Nanobody design against a bacterial plasmid maintenance system killer protein

A methionine, with its long, flexible, nonpolar side chain, stands at the very start of our target, a bacterial plasmid maintenance system killer protein. It belongs to the site we are looking at, along with nearby loops, helices and strands. Our binder is a nanobody of 119 residues. Every structure and outcome here is a computer's prediction, and none has been measured.

Target sequence: MIINFKCKETEKVFKGEHSKKFSPDVAKTGKRKLDMLHASYKEQDLRVPPANRFEKLQGDLKGFYSIRINDQFRLIFQFRDGNAYNAYIDDYHK

Starting nanobody: QVQLVESGGGLVQAGGTLKLSCAASGSVSIEYDAAWYRQAPGKQRELVASILESGFKYYADSVKGRFTISKDNAENTLYLRMNSLKPEDTAVYYCKAVRVEGDELEGYWGQGTQVTVSS

Modelled complex:
Amino acid sequence: MIINFKCKETEKVFKGEHSKKFSPDVAKTGKRKLDMLHASYKEQDLRVPPANRFEKLQGDLKGFYSIRINDQFRLIFQFRDGNAYNAYIDDYHK
Amino acid sequence: QVQLVESGGGLVQAGGTLKLSCAASGSVSIEYDAAWYRQAPGKQRELVASILESGFKYYADSVKGRFTISKDNAENTLYLRMNSLKPEDTAVYYCKAVRVEGDELEGYWGQGTQVTVSS
């Protein structure tokens, strides 16, 4: 279950509300990925499908994970004991 | 003490209805995001339904149209009304809510209530 968001625009995407920050295509895919994250109970749930490109982040985001939204955007979050924390969509990896 | 307690489980015949309740107390609140999960024997725990702080509701595909999540913020209580129950709905049902400690939010699990649907 997603416990909280790092950014309000990402929370709007999860609720299906309009976001000025993200394009309609990013918001649509982002919501689907957020729904999947919200339904996840274990890290292994996030590895499927492989297109998620589930990975543990390094450097300034050590301790965070990401799953792919598209070539430009990722969903970034902390994950422990079936809970997701500080979730946000960002153009961190390009 | 236990700050998140499920009730209303039991044995019911297929096609029947049950209403689960989940009472939160102390530092645990259902005002934030809250959810029902279930776990059948030999299976992984899965999300059944959730309700966001905003009131937005999410349902697993397997229960859409049959189950209704709701909450009462004044009573700090989460509900799950389960209609048209099937034997595959047999599981332990767990409530999940948010514990607030200072500025930190943390997921908090209930103890679970057994639901058994006979054919």

Residues are numbered sequentially along each chain, without an antibody numbering scheme. Substitutions are always in the binder, and each variant is compared with the reference, the best design so far. Our first reference is the starting nanobody, which the calculation cannot place reliably on the target.

1. We begin with A34W+K96L, in CDR1 and CDR3. Neither Ala34 nor Lys96 has contacts we can assign. The variant ranks lower and still finds no settled position, so contacts cannot tell us why. We keep the starting sequence.

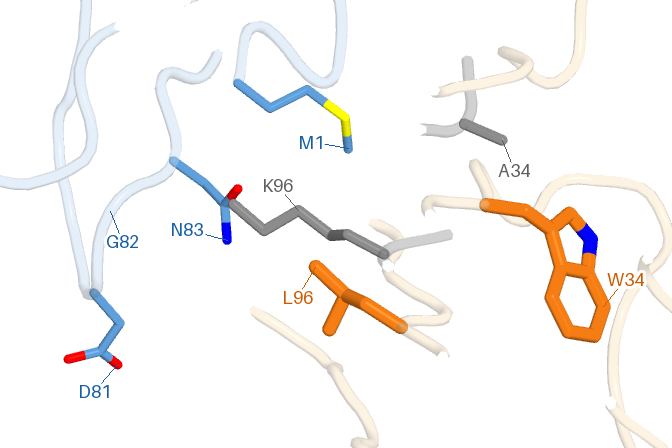
K96L and A34W with target Met1, Asp81, Gly82 and Asn83; in close-ups, old side chains are gray, new ones orange and target residues blue. Dashes in these pictures mark polar contacts in a single prediction; the text follows the consensus of the predictions, so the two can differ.

2. D33V+F56Y+L105F changes one residue in each CDR, again with no known contacts to lose. The variant ranks higher and becomes the reference. Val33 now rests against the target's Met1 and Ile3, and Phe105 also meets Ile3. Tyr56 lies along target Lys15 and hydrogen-bonds to Lys31. Replacing a carboxylate with valine plausibly suits that nonpolar patch, but the three substitutions share the credit.

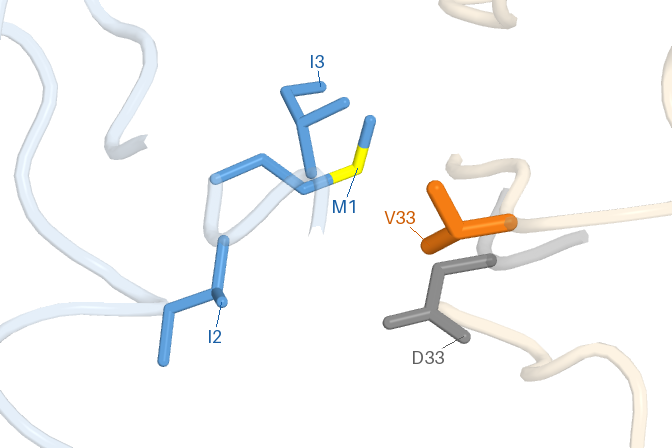
D33V beside target Met1, Ile2 and Ile3.

3. Now take Y32F+K96R. Tyr32 in CDR1 has no lasting partner, while Lys96 leans on target Met1 and hydrogen-bonds to Asn83. The predicted effect is positive, and we carry both forward. Arg96 trades those contacts for a hydrogen bond to the backbone of target Asp81. Phe32 has no lasting partner either, and binder Tyr56 loses its bond to Lys31. These contacts offer no clear explanation for the gain.

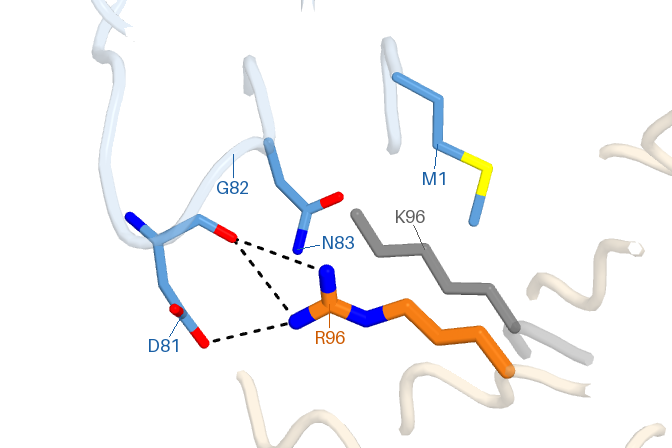
K96R with target Met1, Asp81, Gly82 and Asn83.

4. S54D+G107D introduces two carboxylates. Ser54 in CDR2 only grazes target Glu11 and Lys15, and Gly107 in CDR3 makes no consistent contact. The modelled interface improves greatly, giving us a new reference. Asp54 forms a salt bridge with Lys15, despite the like charge of Glu11 nearby, and Asp107 hydrogen-bonds to target Asn83. Binder Arg96 also reaches Asn83, and Tyr56 bonds to the backbone of target Phe14, although Leu52 eases away from that residue. The added polar links probably secure both loops.

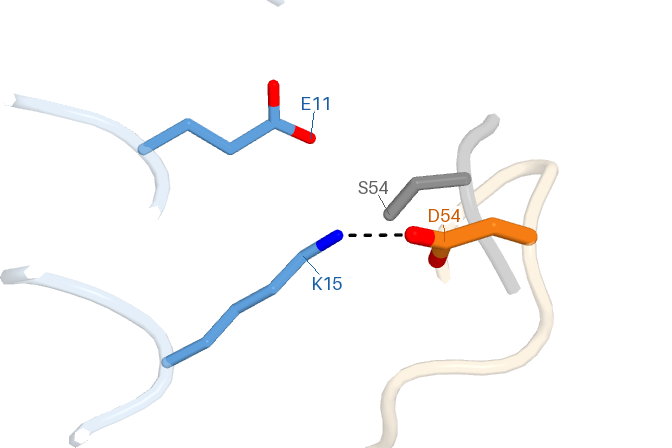
S54D near target Glu11 and Lys15.

5. Y56S alters just one CDR2 residue, the tyrosine that lies against target Phe14 and Lys15 and bonds to the Phe14 backbone. This variant scores far below the reference. Ser56 merely brushes Lys15. Serine keeps a hydroxyl, but it apparently needs the ring to deliver that hydroxyl and cover the helix surface.

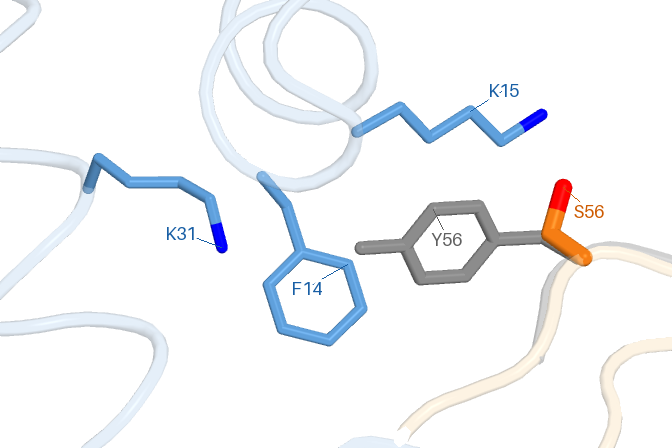
Y56S with target Phe14, Lys15 and Lys31.

6. In L52P+R96N, we replace a CDR2 leucine that skims target Ile2, Phe14 and Lys15, and the arginine bonded to Asp81 and Asn83. The calculation strongly disfavors the pair, and the nanobody no longer has a dependable placement. Proline may distort CDR2, asparagine may be too short to reach arginine's partners, or both.

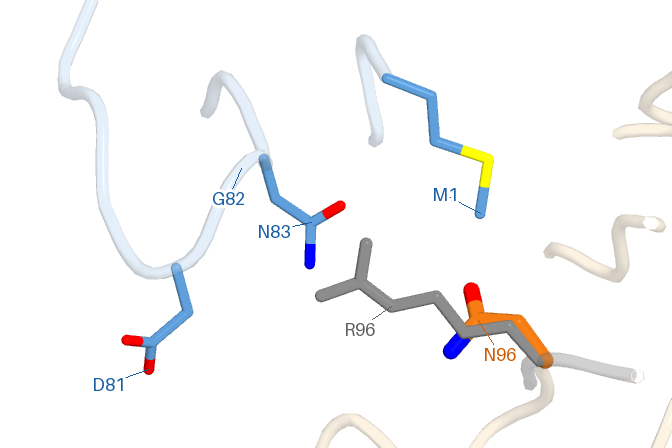
R96N laid onto the earlier design's pose, with target Met1, Asp81, Gly82 and Asn83.

7. Y56W+R96P replaces the tyrosine on target Phe14 and Lys15, together with that same arginine. It ranks far lower, with no trustworthy arrangement of the complex. Tryptophan is bulkier and lacks the hydroxyl, while proline cannot donate hydrogen bonds and constrains the backbone. Either could be responsible.

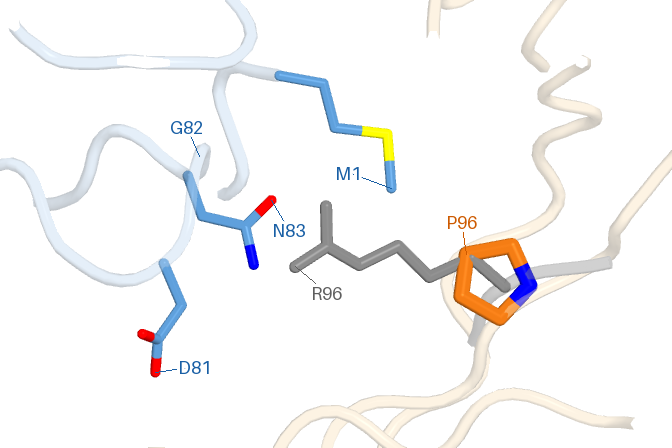
R96P laid onto the earlier design's pose, with target Met1, Asp81, Gly82 and Asn83.

8. A35G removes the CDR1 methyl group that sits against target Met1. The predicted effect is neutral, and the reference keeps alanine. Gly35 hardly reaches Met1, while binder Leu52 settles against target Phe14. The methyl seems to contribute little, or that adjustment compensates for it.

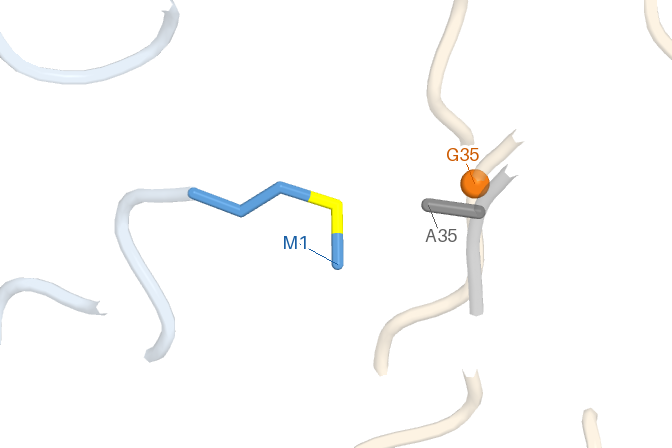
A35G beside target Met1.

9. R96S tests position 96 alone, where arginine bonds to the target's Asp81 backbone and Asn83. The variant scores far below the reference, and its position on the target becomes uncertain. Length, positive charge or both appear to matter here. Losing arginine could therefore have been enough to explain variants 6 and 7.

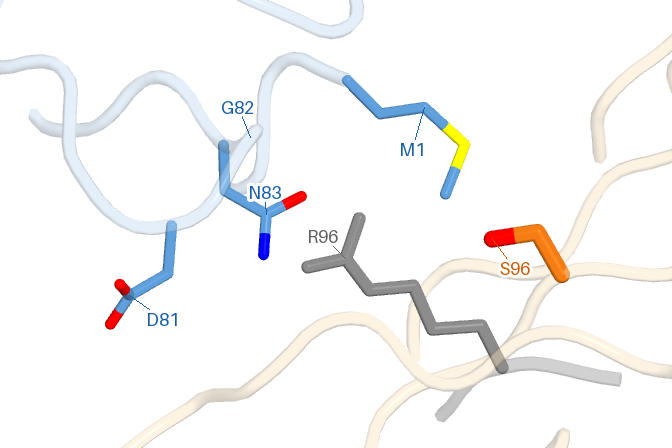
R96S with target Met1, Asp81, Gly82 and Asn83.

10. Y56F+D107N makes two conservative changes, at the tyrosine bonded to the target's Phe14 backbone and the aspartate bonded to Asn83. The modelled interface deteriorates sharply. Phe56 still covers Phe14 and Lys15 but cannot make the hydrogen bond, whereas Asn107 keeps its bond to Asn83. In the binder's framework, Gln44 loses target Tyr41, Lys42 and Asp45. The missing hydroxyl, the missing charge or both may unsettle the fit.

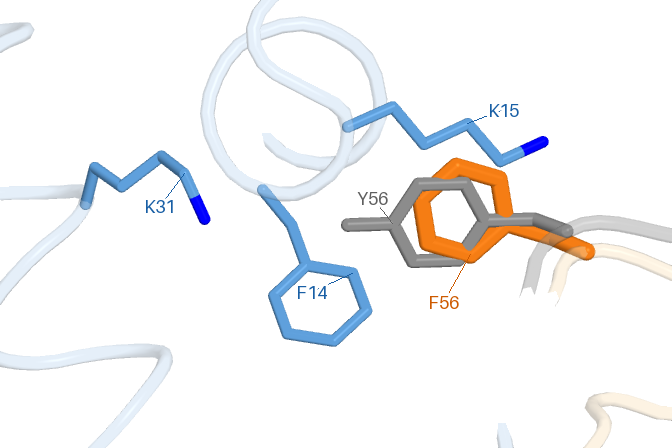
Y56F with target Phe14, Lys15 and Lys31.

11. R96K returns the original lysine in place of the arginine that bonds to target Asp81 and Asn83. The calculation favors it, and it becomes the reference. Lys96 gives up Asp81, keeps Asn83 and lies against Met1. Binder Phe105 gains target Asn4, while Val33 loses Ile3. Lysine's slim chain probably suits the methionine while its amine satisfies Asn83. So the gain in variant 3 may have come from Phe32, or the preference here may have shifted with later substitutions.

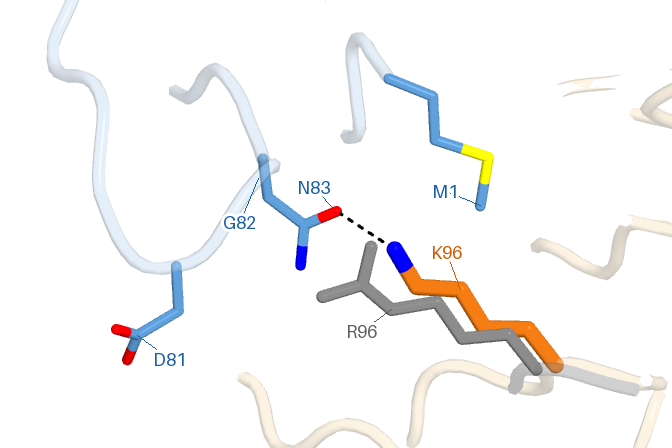
R96K with target Met1, Asp81, Gly82 and Asn83.

12. Y56F+F105Y takes a hydroxyl from one ring and gives one to another. Tyr56 bonds to the target's Phe14 backbone, and Phe105 touches Ile3, Asn4 and Tyr85. The variant ranks lower. Tyr105 retains Ile3 and Tyr85 and hydrogen-bonds to Asn4, but Phe56 again lacks the backbone bond. Binder Tyr58 gains Phe14, while Gln44 leaves Tyr41 and Lys42. Both variants containing Y56F fare worse, which points toward the Tyr56 hydroxyl, though neither isolates it.

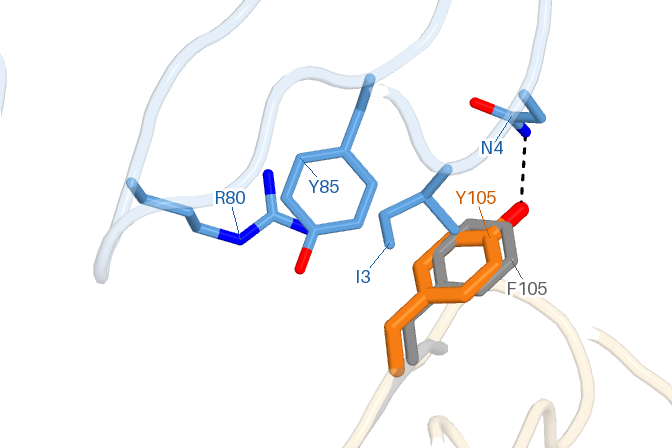
F105Y with target Ile3, Asn4, Arg80 and Tyr85.

13. A35V enlarges the alanine that sits against target Met1. The predicted effect is strongly negative. Val35 still touches Met1, binder Val98 joins it, and Tyr58 gains target Phe14. However, binder Phe32 loses the contact it has by now made with Ile3, and Gln44 loses Lys42 and Asp45. Since glycine is tolerated, the likely problem is space: a branched side chain seems to shift the whole nanobody.

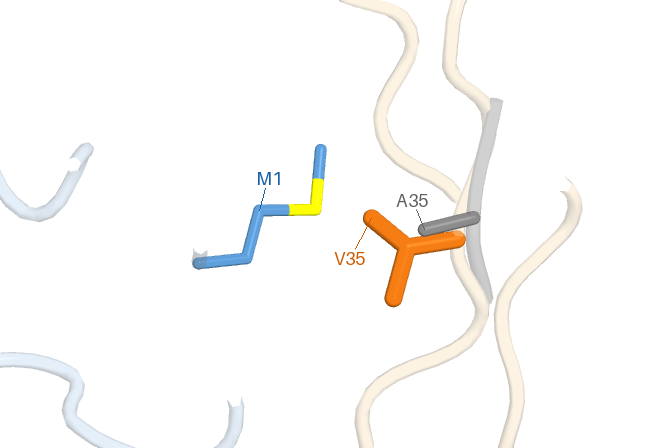
A35V beside target Met1.

14. F32G+Y58R+V98L involves all three CDRs. Phe32 and Val98 both touch target Ile3, and Tyr58 rests on Asp35 and His38. This combination ranks far lower. Gly32 has no lasting contact, while Leu98 keeps Ile3. Arg58 meets Phe14 and His38 and forms a salt bridge with Asp35, but approaches the positive Lys31. Binder Leu52 gains Phe14, Tyr56 loses its backbone bond, and Gln44 loses Lys42 and Asp45. The lost rings and the repulsion may outweigh the salt bridge, though we cannot separate them.

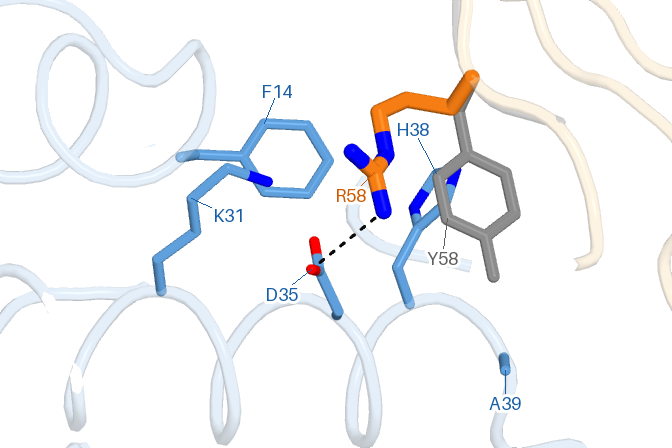
Y58R with target Phe14, Lys31, Asp35, His38 and Ala39.

15. F32M+K96H replaces the ring on target Ile3 and the lysine that spans Met1 and Asn83. It scores far below the reference and cannot be positioned with any certainty. Histidine is shorter than lysine and mostly uncharged, so the result fits the pattern at position 96, although Met32 may contribute.

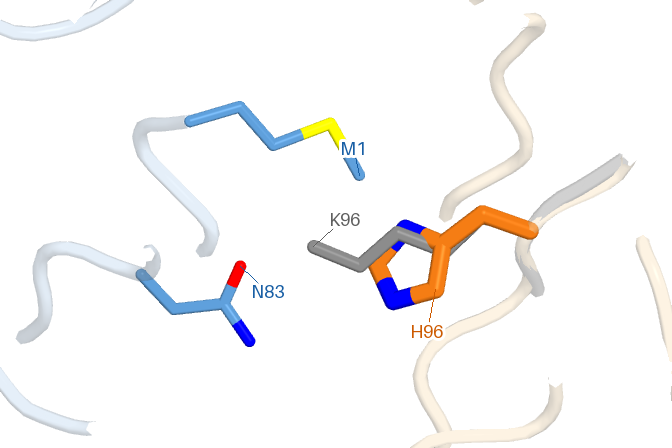
K96H laid onto the earlier design's pose, with target Met1 and Asn83.

16. Consider D54S+Y58F+V100I. Asp54 pairs with target Lys15 near Glu11, Tyr58 rests on Asp35 and His38, and Val100 in CDR3 has no regular partner. The variant ranks about level, so the reference stands. Ser54 only grazes Lys15, Phe58 keeps tyrosine's partners and adds Phe14, and Ile100 stays unengaged. Binder Leu52 gains Phe14, and Tyr56 bonds to Lys31. The salt bridge looks replaceable, perhaps because Glu11 offsets its benefit or the new contacts compensate.

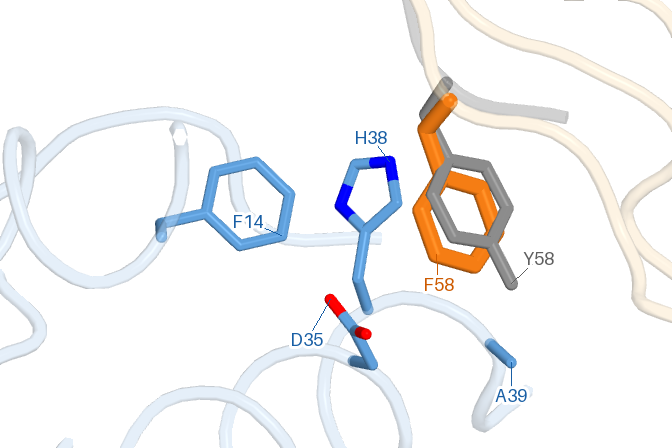
Y58F with target Phe14, Asp35, His38 and Ala39.

The best design overall is variant 11, which carries Y32F+D33V+S54D+F56Y+L105F+G107D. It ranks far higher than the start, and its predicted interface is well defined.

Final nanobody: QVQLVESGGGLVQAGGTLKLSCAASGSVSIEFVAAWYRQAPGKQRELVASILEDGYKYYADSVKGRFTISKDNAENTLYLRMNSLKPEDTAVYYCKAVRVEGDEFEDYWGQGTQVTVSS

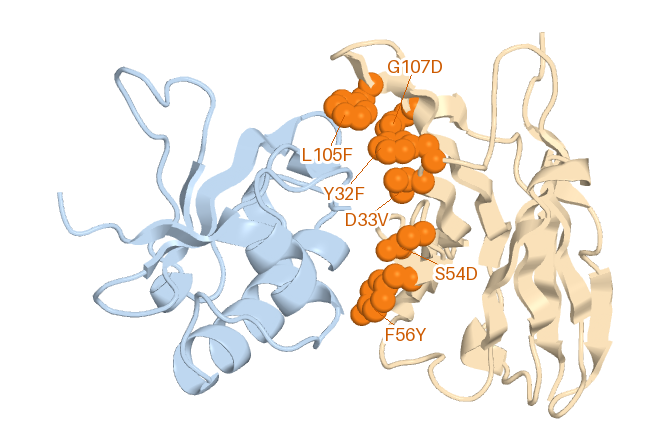
The final complex, with the target pale blue, the binder pale orange and side chains that differ from the start shown as orange spheres.

So what does this target want? Around its Met1 and Ile3, the predictions favor a nonpolar surface, supplied by binder Phe32, Val33, Val98 and Phe105. Position 35 should stay small, since alanine and glycine fit and valine is strongly disfavored.

Near target Asn83, the calculation prefers a long, positive side chain at binder position 96, with lysine ahead of arginine in the direct comparison. Aspartate at 107 shares that partner, though its own contribution is never isolated. On target Phe14 and Lys15, it favors tyrosine at binder position 56, whose ring covers the helix and whose hydroxyl can reach the backbone. Positions 54, 58 and 100 appear more tolerant of modest changes.

The rest of the modelled interface rests on residues we never alter. Binder Tyr37, Gln44, Arg45 and Trp109 gather around target Tyr41, while Leu47 and Ser50 meet His38. The predictions argue against shortening 56 or 96, crowding 35, or accepting a new local contact that loosens the framework's hold, since several disfavored variants lose Gln44's contacts.